# Mutating an antibody Fv against anti-sigma F factor antagonist

The target was anti-sigma F factor antagonist: MQIDFEMTDEILIASLNGELDHHTGAVIREEIDKTIDAFHSRHLIFNFEKVSFMDSSGIGVIMGRYNKITQLGGKLLITGCNEYIDRILDMSGIYTIAVRMTTLEEAIEKMKTETSEEEVEGSDR

The starting binder paired a heavy and a light variable domain: VH: EVQLLESGGGLVQPGGSLRLSCAASGFTFSKHAMSWVRQAPGKGLELVSDISTSKSGSATYYSDSVKDRFTISRDDSKNTLYLQMNSLRAEDTAVYYCTVPKELHLGYWGQGTLVTVSS VL: DIQLTQSPSSLSASVGDRVTITCRASQSLSVDGVNFLHWYQQKPGKAPKLLIYRGSILQSGVPSRFSGSGSGTDFTLTISSLQPEDFATYYCQHTYETPSTFGGGTKVEIK

Modelled complex:
């Protein structure tokens, strides 16, 4: 499992490659949390385009990051899931807390739009 | 408030068929996976079937005990979940609950509809 | 499939008693501090009602005398001071993988 990180406008993009299971989940959690802390990112996008397999350990990683991001006042988006992973996340109810997007480009655009709207609302103070 | 109302239960002979319905309100039905859970009299709870959202292809799961005899479906325009039960057996006698998965648990339950399969 | 074993299968208790119910899983239900185990209460003729989710989080509207603890394979539901309305059957459920399964239940009866 490899993770590629990209940062833009308080949005951390974690692009995962490989299998997300209990062998890889702990390392992935640690790397994402360190990166969120180091760059003070507020929002997180999981890019699953190159994730071939995921088990319940992957759901745990997602849920743990959701809790962390929510405490920072941010949002969690998930994109690029294959049919198998998408079904798991849907049936488990993860999509009731994390926003499902079809492509990484759509997810980035949605987050930039929402971030801009929040900044405008906050500046009305 | 979330409401789930099951209907279509009743008495049926072995080998017969029934169609259960679950009318949903108080939430955006099309954004939620849905489940059927049953409970035989005096027994515990058993997952019967799941169906994903249409955005996820309306994928289905069936327990081994009902596979090939039961069909789950949904109609998002009517906010209704269905369970078509064919080739019913005495062991299918149970209260059938409509449920909604949420945040890794079954957050909402209907009141159930009784299906009795006997001669 | 993951097996859930509840203990005891039934118990008799008096109002005011402390009640402890256990649920043991055939494999760990914990990942990264997230517990994929939930507790439900069911009264006769009624649908199950969520009490505790993800091992220890109290559902809104549930009295604080209910608590959940544990991780890994061993989880506990505790009622600190049993009330008349708490006489019911209690179920644990895992959502760690498909299929989700339930424990066999623990019936709490008046002594």
């Amino acid at each position: 499992m490899q993770i590629d990180f990209e940062m833009t406008d308080e949005i951390l993009i974690a692009s995962l490659n490989g299998e997300l299971d209990h062998h890889t989940g702990a390392v992935i959690r640690e790397e994402i949390d360190k990166t969120i802390d180091a760059f003070h990112s507020r929002h997180l996008i999981f890019n699953f385009e190159k994730v071939s397999f995921m088990d319940s350990s992957g759901i745990g990683v997602i849920m743990g990051r959701y809790n962390k991001i929510t405490q920072l006042g941010g949002k969690l988006l998930i994109t690029g899931c294959n049919e198998y992973i998408d079904r798991i996340l849907d049936m488990s109810g993860i999509y009731t807390i994390a926003v499902r997007m079809t492509t990484l480009e759509e997810a980035i655009e949605k987050m930039k739009t929402e971030t801009s709207e929040e900044e405008v609302e906050g500046s009305d103070r | 408030e979330v409401q789930l109302l099951e209907s279509g239960g009743g008495l049926v002979q072995p080998g017969g068929s029934l169609r259960l319905s679950c009318a949903a309100s108080g939430f955006t039905f099309s954004k939620h996976a849905m489940s059927w859970v049953r409970q035989a009299p005096g027994k515990g709870l058993e997952l019967v079937s799941d169906i994903s959202t249409s955005k996820s292809g309306s994928a289905t799961y069936y327990s081994d005990s009902v596979k090939d005899r039961f069909t789950i479906s949904r109609d998002d325009s009517k906010n209704t979940l269905y369970l078509q039960m064919n080739s019913l057996r005495a062991e299918d006698t149970a209260v059938y609950y409509c449920t909604v998965p949420k945040e890794l648990h079954l957050g909402y339950w209907g009141q159930g509809t009784l299906v009795t399969v006997s001669s | 499939d993951i097996q859930l074993t509840q203990s005891p299968s039934s118990l008799s208790a008096s109002v005011g008693d402390r009640v402890t119910i256990t649920c043991r899983a055939s494999q760990s239900l914990s990942v990264d501090g997230v517990n994929f185990l939930h507790w439900y209460q069911q009264k006769p003729g009624k649908a199950p009602k969520l009490l505790i989710y993800r091992g220890s989080i109290l559902q809104s509207g549930v009295p604080s005398r209910f608590s959940g603890s544990g991780s890994g394979t061993d989880f506990t539901l505790t009622i600190s001071s049993l009330q008349p309305e708490d006489f019911a059957t209690y179920y644990c459920q895992h959502t760690y993988e498909t299929p989700s399964t339930f424990g066999g239940g623990t019936k709490v009866e008046i002594k």

The target site was mostly helical, with hydrophobic residues such as I59, M63, M91 and I94 alongside charged ones such as R29, D86, R87, D90 and R100. Numbering runs sequentially along each chain, without an antibody convention. All structures and outcomes here were computed, and none was measured.

Each candidate was made from, and compared with, the best design so far, called the parent.

## Heavy I51D and light F36V

Heavy I51D with light F36V scored below the starting design. One mutation put a charge into CDR-H2, and the other removed an aromatic ring from CDR-L1. Neither design could be placed reliably on the target, so contacts offered no explanation.

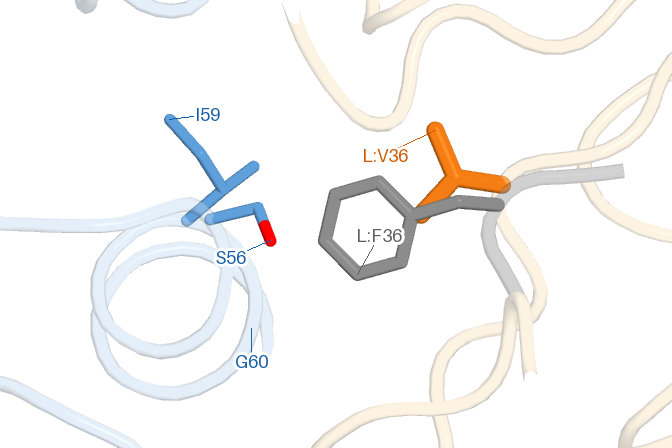
Light F36V is shown with target S56, I59 and G60, with the old side chain gray, the new one orange and target residues blue. The close-ups each come from a single predicted structure, whose polar contacts are dashed; only those that persist from model to model count as bonds in the text.

## Heavy E103R and light V31L

Heavy E103R with light V31L was computed to be unfavorable. The pair reversed a CDR-H3 charge and enlarged a CDR-L1 side chain. The binding mode remained uncertain, leaving the cause unknown.

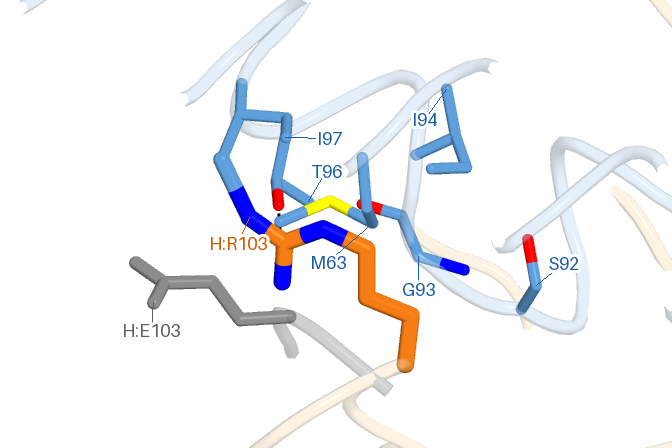
Heavy E103R is shown with target M63, G93, T96 and I97.

## Heavy H32Y and P101I

Heavy H32Y and P101I were predicted to improve binding, and both were carried forward. A well-defined complex emerged, with heavy Y32 in CDR-H1 resting against target T96 and heavy I101 in CDR-H3 against target S92. Larger side chains may have fitted better, or removing proline may have freed the loop; neither mutation was tested alone.

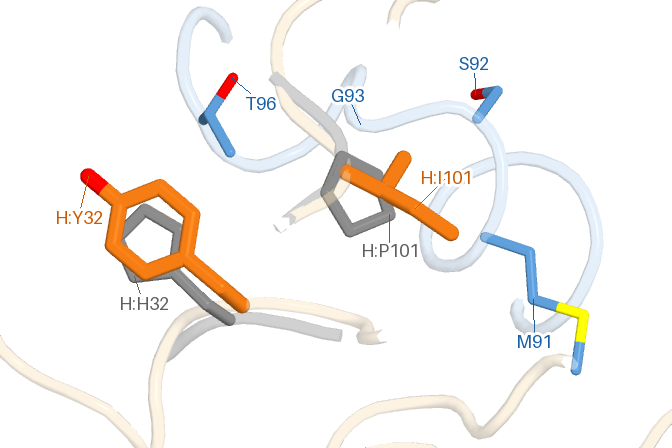
Heavy P101I and H32Y appear with target M91, S92, G93 and T96.

## Heavy S56G and A59T

With heavy S56G and A59T, the candidate scored far below the parent and had no dependable placement. In CDR-H2, heavy S56 had hydrogen-bonded to target D86, D90 and R100, while heavy A59 lay against target R87. Losing the serine hydroxyl probably weakened this polar network, though branched threonine might also have crowded the arginine.

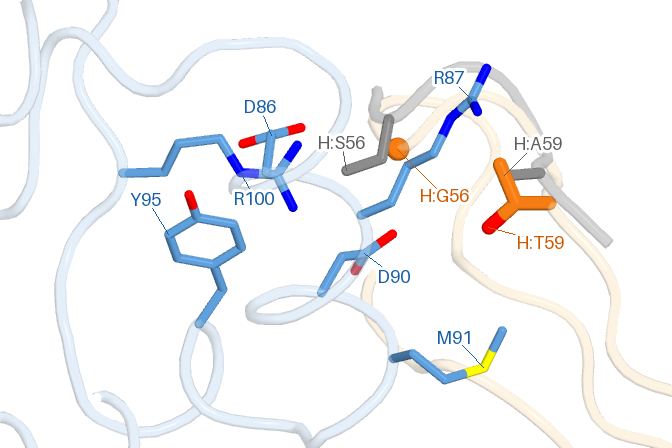
Heavy S56G and A59T appear with target D86, R87, D90 and R100.

## Heavy D50Q and light D32W

The candidate carrying heavy D50Q and light D32W was superior by the score and became the parent. Light D32 had formed salt bridges with target R29 and R65; tryptophan instead spread across target H22, G25, A26, R29, S57 and V61. Heavy Q50 only grazed target M91, which the aspartate had pressed against. Burying the broad indole ring plausibly outweighed the lost salt bridges, although removing the heavy-chain charge may also have helped.

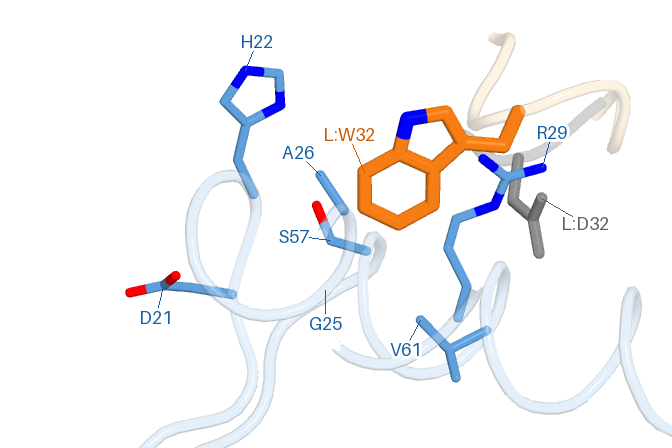
Light D32W is drawn with target H22, G25, A26, R29, S57 and V61.

## Heavy K31W and light F36M

Heavy K31W with light F36M was predicted to impair binding severely, and the complex became uncertain. Heavy K31 had made no lasting target contact, whereas light F36 had leaned on target I59. Flexible methionine may have replaced that ring poorly, or tryptophan may have lacked room.

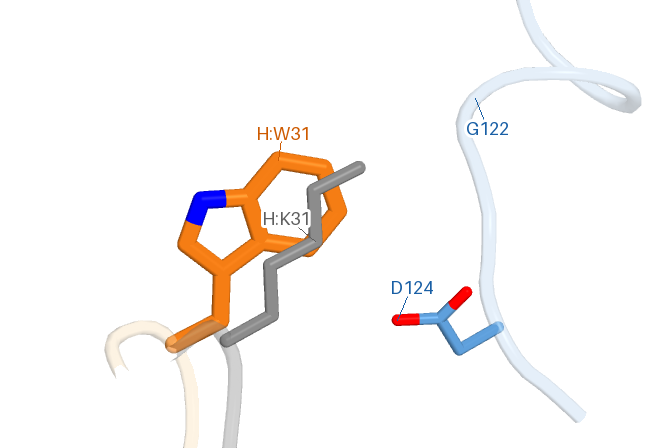
Heavy K31W is overlaid on the parent's pose with target G122 and D124.

## Heavy Q50I and light Y96R

Combining heavy Q50I and light Y96R was computed to be strongly unfavorable. The arginine kept tyrosine's backbone hydrogen bond to target S56, but traded packing there for hydrogen bonds to target S56 and S57. The binder shifted: heavy I50 brushed target F53 instead of M91, and heavy L104 came away from target M63 and I94. The new polar contacts apparently could not repay the lost hydrophobic packing.

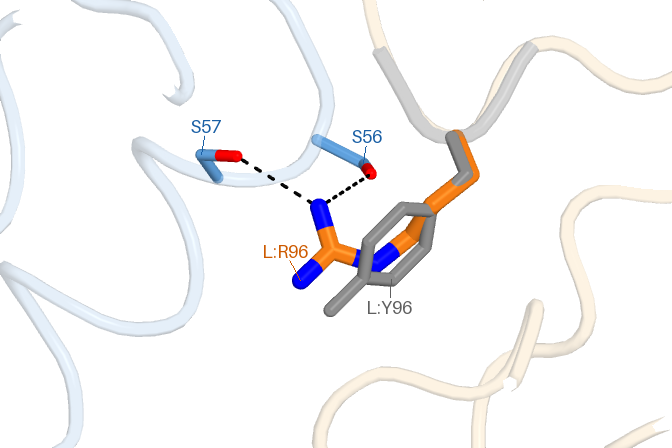
Light Y96R appears with target S56 and S57, with the parent overlaid on the new pose.

## Heavy Y32I and light V31L

Heavy Y32I and light V31L gave a candidate far inferior by the score, with no trustworthy orientation. Heavy Y32 had contacted target T96, and light V31 had nestled against target S57 and G60. Both replacements were hydrophobic, suggesting that shape mattered at one or both positions.

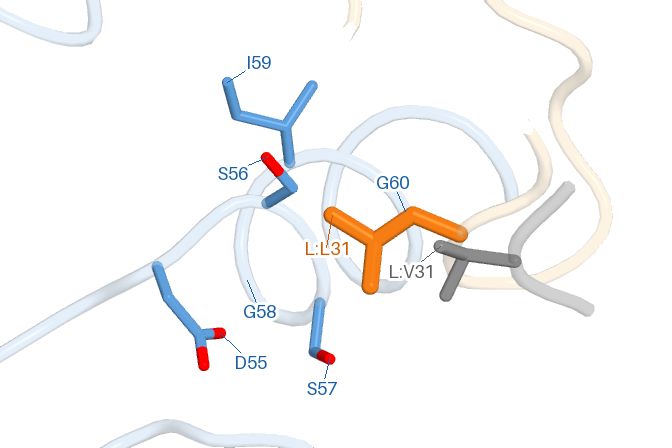
Light V31L is overlaid on the parent's pose with target D55 through G60.

## Heavy I101V and E103G

Heavy I101V with E103G scored above the parent, and both were kept. Where isoleucine had rested on target S92, valine only skimmed target M91, S92, G93 and T96. Glycine retained glutamate's backbone hydrogen bond to target T96, but lost its backbone bond with target G93 and its packing against I97.

Elsewhere, heavy Q50 gained a hydrogen bond to the target M91 backbone, and heavy S56 gained packing against target R87. A slimmer CDR-H3 may have let CDR-H2 settle closer.

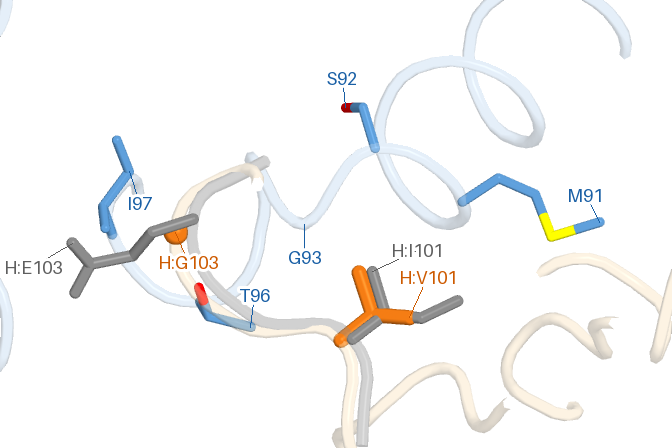
Heavy E103G and I101V are drawn with target M91, S92, G93, T96 and I97.

## Heavy A33K and G103E

Heavy A33K with the reversion G103E scored far below the parent, and no clear binding mode survived. Heavy A33 had lightly touched target D90 and M91, and the heavy G103 backbone had bonded to target T96. Because earlier parents had accommodated the glutamate, crowding by lysine seemed the likelier main cause.

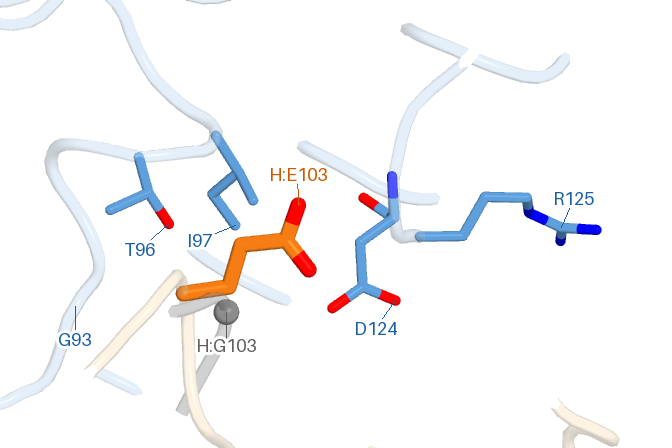
Heavy G103E is overlaid on the parent's pose with target G93, T96, I97 and D124.

## Heavy Q50D and light Y96S

Together, heavy Q50D and light Y96S were predicted to impair binding greatly, leaving the placement unresolved. Aspartate lacks the amide with which heavy Q50 presumably bonded to the target M91 backbone. Serine could preserve light Y96's backbone bond to target S56, but probably little of its packing there. Either loss could have contributed.

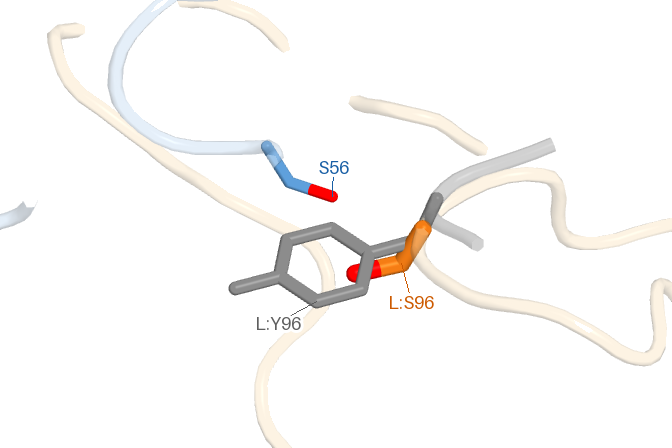
Light Y96S is overlaid on the parent's pose with target S56.

## Heavy Q50D and V101K

Heavy Q50D with V101K was computed to be highly unfavorable, again without a reliable complex. Both introduced charge where neutral side chains had met target M91, and heavy V101 had also bordered target S92, G93 and T96. Burying those charges may have been costly, although an earlier parent had accommodated heavy D50.

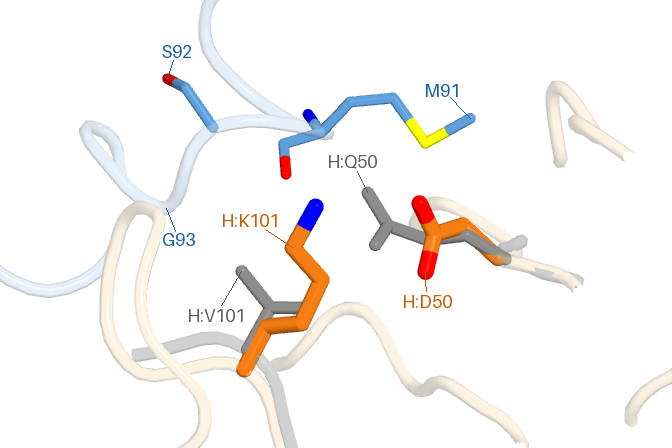
Heavy V101K and Q50D are overlaid on the parent's pose with target M91, S92 and G93.

## Heavy S56P and light Q59R

The candidate with heavy S56P and light Q59R was inferior by the score. Proline, lacking both a hydroxyl and a backbone NH, kept none of serine's bonds to target D86, R87, D90 and R100. Heavy K55 also lost its packing against target R100. Light Q59R gave up only a glancing contact with target D124, so proline was the more probable cause.

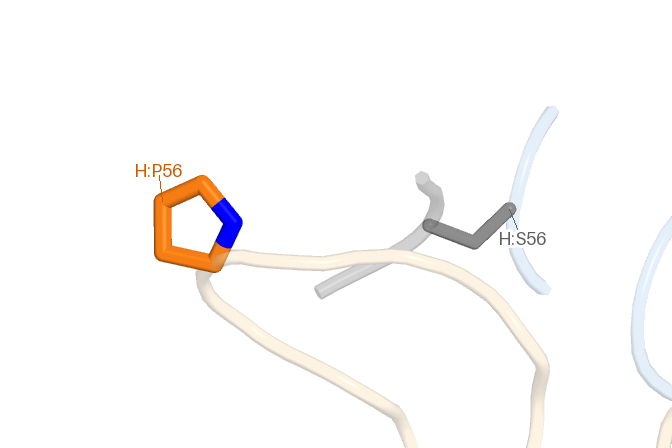
Heavy S56P is shown with the parent overlaid on the new pose and no target residue near enough to draw.

## Heavy K55V and S56V

Heavy K55V with S56V scored far below the parent and could not be positioned with confidence. Heavy K55 had lain against target R100 despite their like charges. Any relief from repulsion was apparently outweighed, perhaps by losing that packing and the heavy S56 hydroxyl near target D86, D90 and R100.

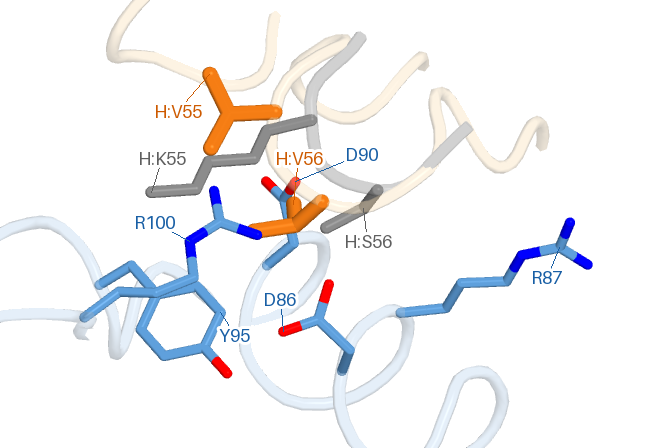
Heavy S56V and K55V are overlaid on the parent's pose with target D86, R87, D90 and R100.

## The final design and what the target favored

The best design carried heavy H32Y, D50Q, P101V and E103G with light D32W: VH: EVQLLESGGGLVQPGGSLRLSCAASGFTFSKYAMSWVRQAPGKGLELVSQISTSKSGSATYYSDSVKDRFTISRDDSKNTLYLQMNSLRAEDTAVYYCTVVKGLHLGYWGQGTLVTVSS VL: DIQLTQSPSSLSASVGDRVTITCRASQSLSVWGVNFLHWYQQKPGKAPKLLIYRGSILQSGVPSRFSGSGSGTDFTLTISSLQPEDFATYYCQHTYETPSTFGGGTKVEIK

It scored far above the start, and its interface was predicted with confidence.

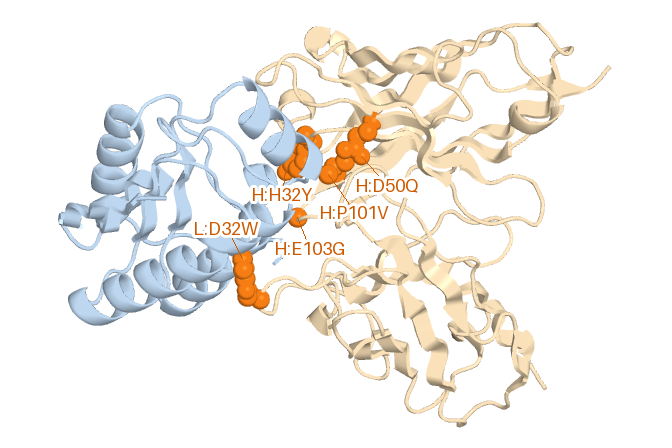
The final complex shows the target in pale blue, the binder in pale orange and side chains differing from the start as orange spheres.

Because mutations came in pairs, preferences at single positions remained inferences. At the charged patch of target D86, R87, D90 and R100, the predictions favored small hydroxyl side chains, heavy T53 and S56. Nearby, they favored a neutral amide, heavy Q50, against target M91.

Packing came from a broad aromatic, light W32, spanning target H22, R29 and V61, and from heavy Y32, light F36 and light Y96 against target T96, I59 and S56, respectively. Aliphatic heavy L104 covered target I59, M63 and I94, while compact light V31 met target S57 and G60. Small residues were preferred at heavy 101 and 103.

The predictions argued against removing the heavy S56 hydroxyl, replacing the contacting aromatics, or placing long, charged side chains at heavy 33 and 101.